The target is the WYL domain-containing protein of Mesobacillus maritimus.

Target sequence: MQNILVRAIEQQQLVQIIYLDANQKITQRIVRPYEINEKHLKGFCFLRKQVRLFKLDDILAVSPLRQTNKRLG

Starting antibody Fv, numbered sequentially along each chain: VH: EVQLVESGGGLVQPDGSLRLSCAVSGYIISSFTLQNWIRQTPGKGLEWVASVFGKTHTQYNPSVKGRITISRDGSKNTFYLQMNSLRAEDTAVYYCAKTSFHVYLTLLDVWGQGTLVTVSS VL: DIQLTQSPSSLSASVGDRVTITCRASKSLSDEGLNQLNWYQQKPGRAPKLLIYAASTLQSGVPSRFSGSGSGTHFTLTISSLQPEDFATYYCQQDVTTPPTFGQGTKVEIK

Predicted complex (target, then binder):
């Protein structure tokens, strides 16, 4: 998990995380990761449209978001 | 086509044990999948029982905690509900269901046909 | 746990009627600007089928005569012109907190 996040930060790659929230709900988030330490991931959360700290212990899974053609038109 | 098929239901005596299976086709059970068991009785209606995410993250309804275990076998593309110390109130139709993730939404979008568990008195 | 109460518990209606079912939650289902309320249809002898999620978004393949609305603690499911195949029981379900919980159901019978 941390290797995927470190690589995503270095490559400026979006990630999909499965995150256990404060309500014990398992949720999907799309995040632009900025920084990681021993306990937290700091990144832009597309659901909240703001920078957030995610507890690493509450990240249940992470995968790189596959690059797709974003242009519509 | 995604399909979930339950098996293993039947008649069981109080304090007995039973293992339900949910065979999955149309997707592969993986570290990014969330599998669920929901049961239904005429008295209590629909009740979530348990979920497993990935290999080891499990959640249980407090009403069944300590008596019921959810697990999965990725090599068989199957997940299970082990039920122990069964009681009359566990009599229900048991459905397995797949979660579809939308951002912040956790949707039970495909269900199996159900398998009946009857705990005799 | 969040309790969901549906009204009515049952109803009879004719083909072509407009049907409205309500779901009342014991706590607000609004979180992060999303109303975390889903609707399911269950026909006799069958599993529940997801109709509507996030209060008002139709699941793929669901006829447009179904619509959902509401926010906070009050939600409605509307069938604009009841069809014979709409004979079923309808359930609301909250997706805000674990455990997810369901309403007691509303049985719709074709008169």
């Amino acid at each position: 998990m941390q290797n995927i996040l470190v690589r995503a930060i270095e490559q400026q790659q979006l990630v999909q995380i499965i995150y256990l929230d404060a309500n014990q709900k398992i949720t999907q988030r799309i995040v632009r990761p900025y920084e990681i330490n021993e306990k937290h991931l700091k990144g832009f959360c597309f659901l909240r449209k703001q920078v957030r700290l995610f507890k690493l212990d509450d990240i249940l899974a992470v995968s790189p978001l596959r690059q797709t053609n974003k242009r519509l038109g | 086509e995604v399909q979930l098929v339950e098996s293993g239901g039947g008649l069981v005596q109080p304090d007995g044990s039973l293992r339900l299976s949910c065979a999955v086709s149309g997707y592969i059970i993986s570290s990014f999948t969330l599998q669920n068991w929901i049961r239904q009785t005429p008295g209590k209606g629909l009740e979530w029982v348990a979920s497993v995410f990935g290999k080891t993250h499990t959640q249980y309804n407090p009403s069944v905690k300590g008596r019921i275990t959810i697990s999965r076998d990725g090599s068989k593309n199957t997940f299970y509900l082990q039920m122990n110390s069964l009681r009359a109130e566990d009599t229900a139709v048991y459905y397995c269901a797949k979660t579809s993730f939308h951002v912040y939404l956790t949707l039970l979008d495909v269900w199996g046909q159900g398998t009946l568990v009857t705990v005799s008195s | 746990d969040i309790q969901l109460t549906q009204s009515p518990s049952s109803l009879s209606a004719s083909v072509g009627d407009r049907v409205t079912i309500t779901c009342r939650a014991s706590k607000s289902l609004s979180d992060e600007g999303l109303n975390q309320l889903n609707w399911y249809q269950q026909k006799p002898g069958r599993a529940p089928k997801l109709l509507i999620y996030a209060a008002s978004t139709l699941q793929s393949g669901v006829p447009s005569r179904f619509s959902g609305s509401g926010s906070g603690t009050h939600f409605t499911l509307t069938i604009s012109s009841l069809q014979p195949e709409d004979f079923a029981t309808y359930y609301c379900q909250q997706d805000v907190t674990t455990p997810p919980t369901f309403g007691q159901g509303t049985k719709v019978e074709i008169k």

Nothing here rests on measurement; every structure and every effect on binding is a prediction.

The first design combines VH p.Phe53Tyr with VL p.Glu32Asp, and it underperforms in silico against the starting Fv, which remains the template. In CDR-H2, VH Phe53 rests on target Ile18, Leu60 and Ala61. Tyrosine keeps Ile18 and Leu60 but brings a hydroxyl to a nonpolar patch. In CDR-L1, the shorter VL Asp32 still touches target Arg48 but gives up the salt bridge, which passes to VL Asp31. VL Gln36 also loses its hydrogen bond to target Lys25. Either edit could be responsible.

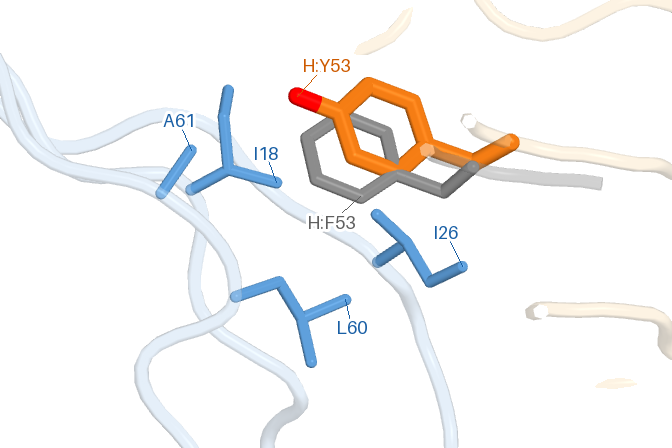
VH p.Phe53Tyr beside target Ile18, Ile26, Leu60 and Ala61, with the old side chain gray, the new one orange and target residues blue. Only one of the repeated predictions is pictured each time, with dashes for its possible hydrogen bonds; the text follows the consensus of the predictions, so the two can differ.

VH p.Phe32Met with VH p.Phe101Arg is predicted to bind far worse. In the template, VH Phe32 of CDR-H1 covers target Ala61, Val62 and Ser63, while VH Phe101 of CDR-H3 lies against target Ile18, Ile26 and Gln28. The variant cannot be placed reliably, but trading these rings for a flexible chain and a charge plausibly undermines hydrophobic packing.

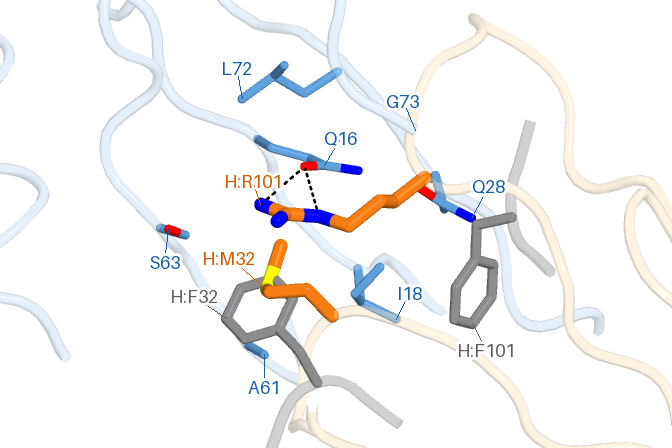
VH p.Phe32Met and VH p.Phe101Arg, with target residues including Ile18, Gln28, Ala61 and Ser63.

The calculation disfavors the next pair, VH p.Phe32Tyr and VL p.Val96Thr. VH Tyr32 retains target Ala61 but loses Val62 and Ser63, whereas VL position 96 in CDR-L3 only grazes target Asn23 and Lys25 with either side chain. A poorly accommodated hydroxyl on the ring is the likelier cause, though it is not tested alone.

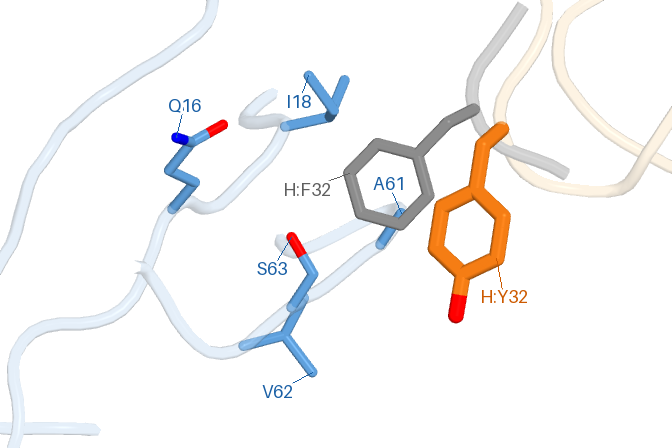
VH p.Phe32Tyr near target Gln16, Ile18, Ala61, Val62 and Ser63.

A design carrying VH p.Phe32Asn, VH p.Gln59Ile and VH p.His102Val is expected to be a much weaker binder. Its binding mode is uncertain, so only the old contacts offer clues. Asparagine lacks the broad nonpolar face of VH Phe32, and isoleucine cannot reproduce the hydrogen bond from VH Gln59, in CDR-H2, to the backbone of target Gln24. VH His102 has only marginal contact with target Gln28.

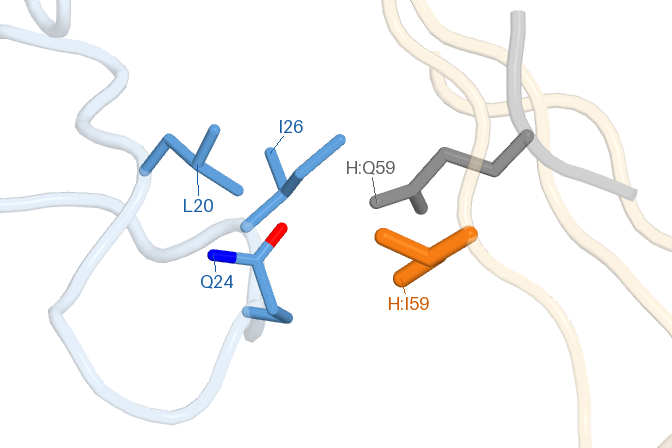
VH p.Gln59Ile with target Leu20, Gln24 and Ile26.

Together, VH p.Ser31Met and VH p.Gln59Asn are predicted to be harmful. VH Ser31 merely brushes target Ala61, while VH Gln59 both bonds to target Gln24 and leans on Ile26. Asparagine keeps the amide but may be too short to do both jobs. With no dependable model of this complex, that remains a guess.

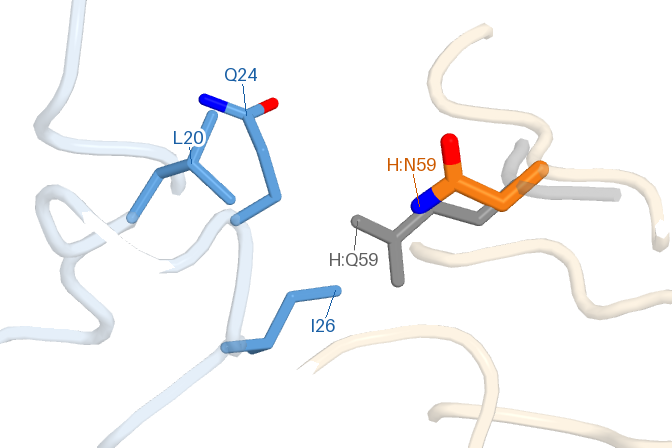
VH p.Gln59Asn with target Leu20, Gln24 and Ile26.

VL p.Leu34Tyr plus VL p.Asp95Met is predicted to be harmless but no improvement, so the template stays. Neither side chain at VL position 34 engages the target consistently. In CDR-L3, VL Met95 gives up the salt bridge to target Lys25 yet preserves the backbone hydrogen bond to it, and VH Phe53 gains contact with target Ile26. The charge pair appears dispensable in this setting.

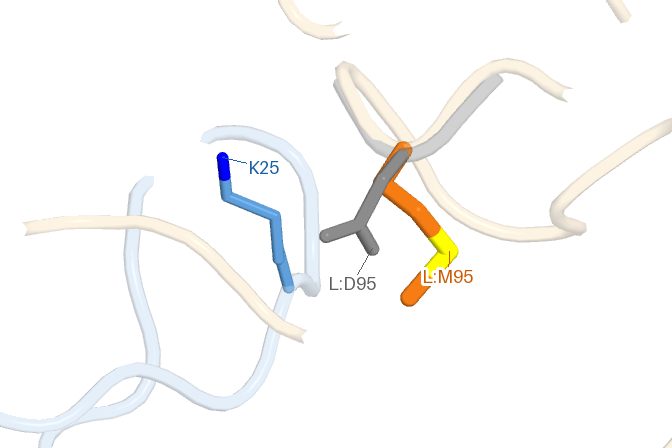
VL p.Asp95Met next to target Lys25.

With VH p.Gln59Asn, VH p.Tyr104Thr and VL p.Glu32Trp, the Fv is predicted to bind worse. In CDR-H3, VH Tyr104 hydrogen-bonds to target Asp21, uses its backbone to bond with Lys25 and Gln28, and lies against Thr27, Arg29 and Leu47. Threonine has much less reach, tryptophan cannot form a salt bridge with target Arg48, and VH position 59 is again shortened. No trustworthy pose emerges to separate these effects.

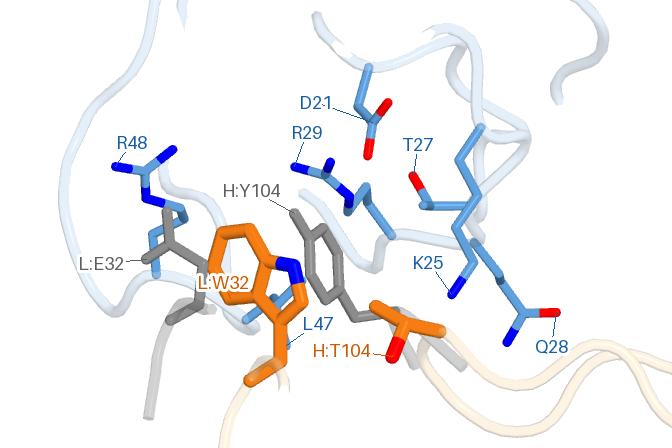
VH p.Tyr104Thr and VL p.Glu32Trp among target Asp21, Lys25, Thr27, Gln28, Arg29, Leu47 and Arg48.

The combination of VH p.Phe101Asn, VH p.Tyr104Phe and VL p.Leu34Ser is strongly disfavored by the calculation. A small polar amide replaces the ring that covers target Ile18 and Ile26, and VH Phe104 lacks the hydroxyl for bonding to target Asp21. VL Leu34 has no stable contact to lose. Lost hydrophobic cover is a reasonable suspect, but the pose is too uncertain to confirm it.

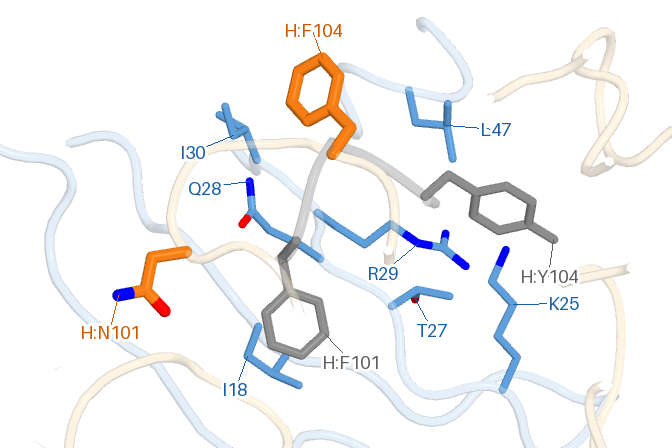
VH p.Tyr104Phe and VH p.Phe101Asn, laid onto the template's pose, near target Ile18, Thr27, Gln28, Arg29 and Leu47.

Next come VH p.Val103Gly, VH p.Tyr104Val and VL p.Thr97Arg. This design outperforms the template in silico and replaces it. VH Gly103 gives up valine's contact with target Leu47 and takes over the backbone pairing with target Gln28 from position 104. VH Val104 loses target Asp21 and Arg29 but keeps Thr27, Leu47 and the backbone bond to Lys25. Glycine's flexibility may let the loop settle against the target strand without a large ring.

VL Arg97 stays against target Asn23 without threonine's hydrogen bond, while the backbone of VL Val96 now bonds to that residue. VL Glu32 adds a salt bridge to target Arg29, and VH Phe53 reaches target Ile26. The credit belongs to the edits as a set.

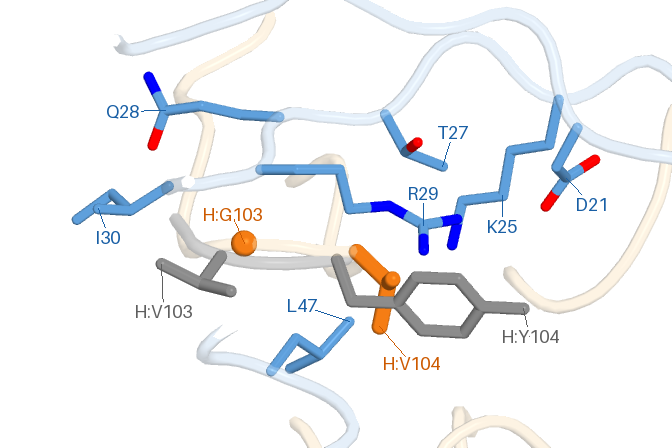
VH p.Tyr104Val and VH p.Val103Gly with target Asp21, Lys25, Thr27, Gln28, Arg29 and Leu47.

Adding VH p.Leu34Ser and VL p.Asp95Glu gives what is expected to be a weaker binder, and neither is kept. VL Glu95 preserves the bonds to target Lys25 and adds packing. In CDR-H1, however, serine loses leucine's contact with target Ile26, and VH Phe101 comes away from target Ile18 and Thr27. This suggests that VH Leu34 supports the hydrophobic cluster.

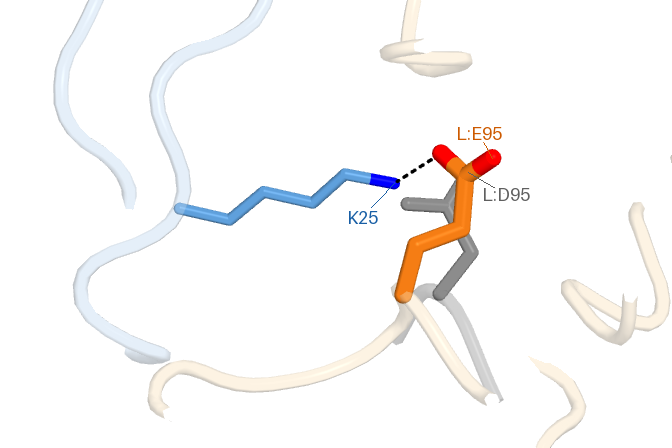
VL p.Asp95Glu next to target Lys25.

VH p.Gly103Ala with VL p.Thr98Ile leaves predicted binding about the same, and the template is unchanged. Alanine maintains the backbone pairing with target Gln28, so glycine is not essential for it. In CDR-L3, isoleucine exchanges threonine's hydrogen bonds to the backbone of target Asn23 and Gln24 for contact with Lys25. VH His57 gains target Leu20, perhaps helping to offset reduced packing by VH Phe32, Phe101 and Val104.

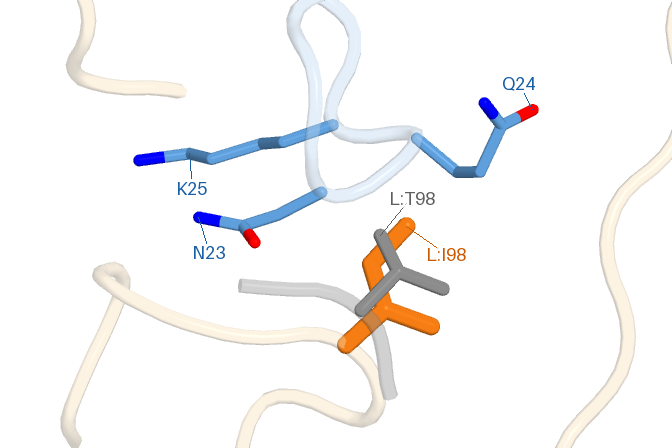
VL p.Thr98Ile beside target Asn23, Gln24 and Lys25.

The calculation favors VH p.Phe53Leu with VH p.Leu105His, and both enter the template. VH Leu53 holds target Ile18, Ile26 and Leu60 while releasing Ala61, so this patch does not seem to need a ring. VH position 105 only skims target Lys25 before and after. VL Asp31 moves away from the like charge of target Asp21 and pairs with Arg48, and VL Asp95 gains packing against target Lys25. Meanwhile, VL Glu32 loses its bridge to target Arg29 and VL Gln36 its bond to Lys25. These mixed shifts do not clearly explain the gain.

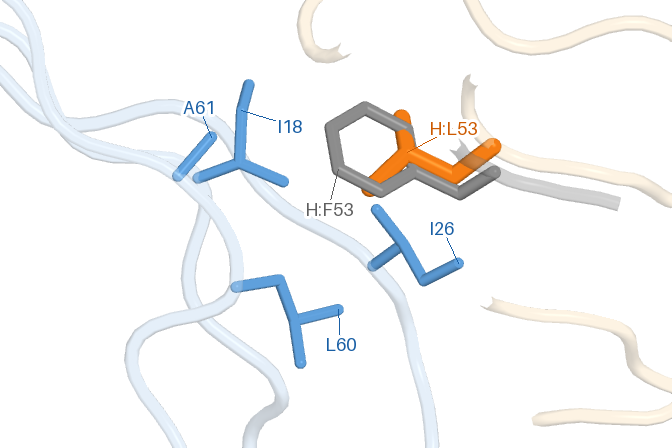
VH p.Phe53Leu with target Ile18, Ile26, Leu60 and Ala61.

VL p.Leu34Ala and VL p.Gln36Met are together predicted to be neutral and are not carried forward. Alanine drops leucine's faint contact with target Leu47 and Arg48, and methionine, like glutamine, just reaches target Lys25. VL Asp95 loses its packing on that lysine at no apparent cost. Both edited CDR-L1 positions look peripheral.

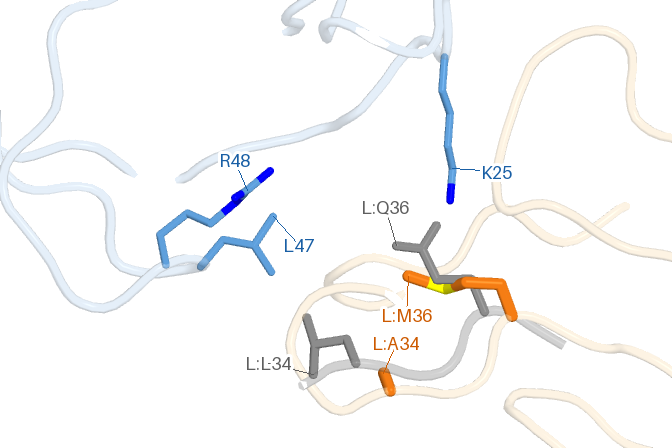
VL p.Gln36Met and VL p.Leu34Ala near target Lys25, Leu47 and Arg48.

The design with VH p.Phe101Asp and VL p.Asp31His underperforms by a wide margin in silico. VH Phe101 covers target Ile18, Ile26, Thr27 and Gln28, but aspartate makes only glancing contact with Gln16 and Gln28. VL His31 forfeits the salt bridge to target Arg48, and VL Glu32 regains target Arg29 while approaching the like charge of Asp21. Burying a carboxylate is costly, which probably contributes, though the edits are not tested separately.

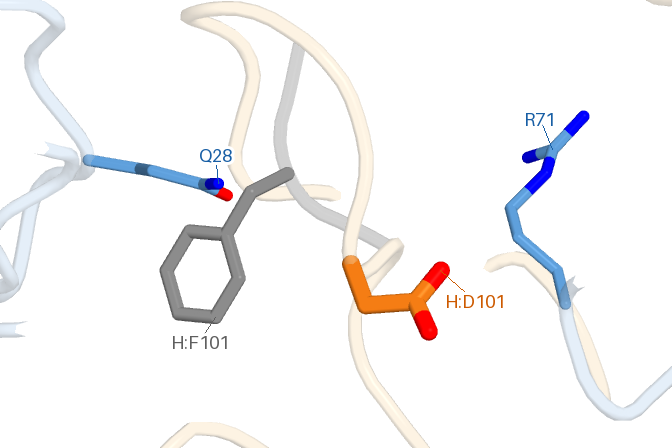
VH p.Phe101Asp with target Gln28 and Arg71, the old binder laid onto the new pose.

VH p.His57Phe and VL p.Val96Glu are predicted to be helpful as a pair, and this design becomes the template. In CDR-H2, histidine touches only target Leu60, whereas the more hydrophobic phenylalanine spans Leu20, Ile26 and Leu60. VL Glu96 turns a marginal contact into side-chain and backbone hydrogen bonds with target Asn23. Either gain could matter, and together they appear to outweigh the return of VL Asp31 toward target Asp21.

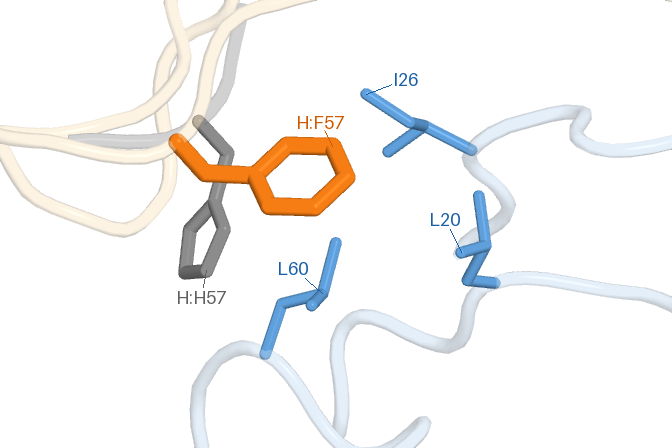
VH p.His57Phe with target Leu20, Ile26 and Leu60.

With VH p.Ser31Asp and VH p.Phe101Leu, the design performs about as well as the template in silico and is not adopted. VH position 31 remains at the fringe of target Ile18 and Ala61. VH Leu101 keeps target Ile26 and Gln28 but loses Thr27, and VH Gln59 slips off target Ile26. New salt bridges from VL Asp31 and Glu96 to target Lys25 may compensate. The contrast with arginine, asparagine and aspartate suggests that nonpolar character matters more than aromaticity at VH position 101.

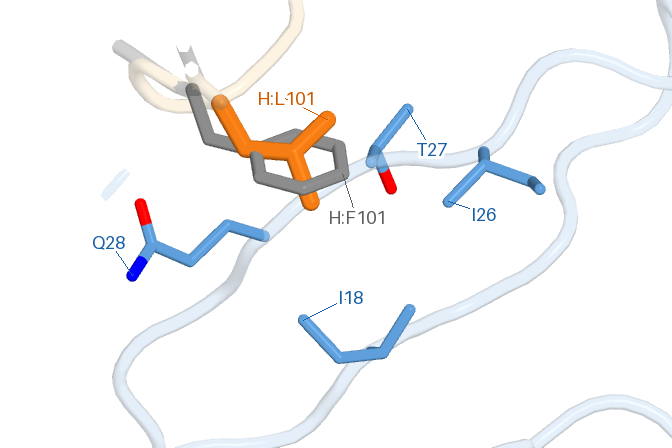
VH p.Phe101Leu with target Ile18, Ile26, Thr27 and Gln28.

The best design overall carries VH p.Phe53Leu, p.His57Phe, p.Val103Gly, p.Tyr104Val and p.Leu105His, together with VL p.Val96Glu and p.Thr97Arg. It is predicted to bind far better than the starting Fv, with a confidently modelled interface.

Final sequence: VH: EVQLVESGGGLVQPDGSLRLSCAVSGYIISSFTLQNWIRQTPGKGLEWVASVLGKTFTQYNPSVKGRITISRDGSKNTFYLQMNSLRAEDTAVYYCAKTSFHGVHTLLDVWGQGTLVTVSS VL: DIQLTQSPSSLSASVGDRVTITCRASKSLSDEGLNQLNWYQQKPGRAPKLLIYAASTLQSGVPSRFSGSGSGTHFTLTISSLQPEDFATYYCQQDERTPPTFGQGTKVEIK

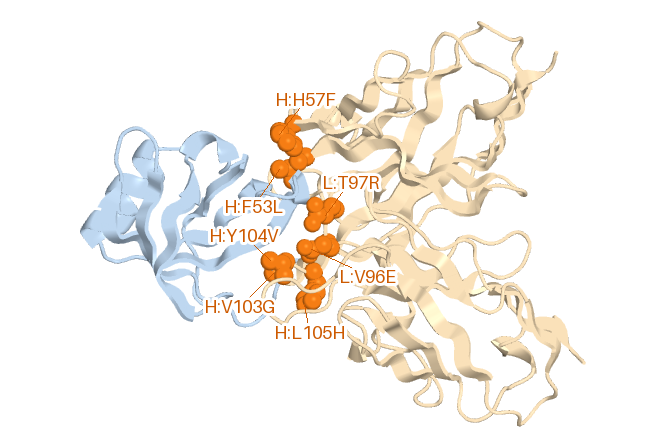
The whole final complex, with the target pale blue, the binder pale orange and side chains that differ from the start as orange spheres.

The predictions favor hydrophobic cover for the target strands bearing Ile18, Leu20, Ile26 and Leu60 through Ser63. This comes from phenylalanine at VH 32 and 57, leucine at VH 34 and 53, and phenylalanine or leucine at VH 101. Glycine or alanine at VH 103, followed by valine, suits backbone bonding to target Gln28 and Lys25, while VH Gln59 reaches the backbone of target Gln24.

On the polar side, they favor hydrogen bonds from VL Glu96 and Thr98 to target Asn23 and Gln24, with acidic residues at VL 31 and 32 facing target Arg48 and Arg52. VL 34, 36 and 95 appear more tolerant. Although no edit is tested alone, the pattern argues against polar or charged side chains at VH 34 and 101, tyrosine at VH 32 or 53, and replacing VH Phe32 or Gln59.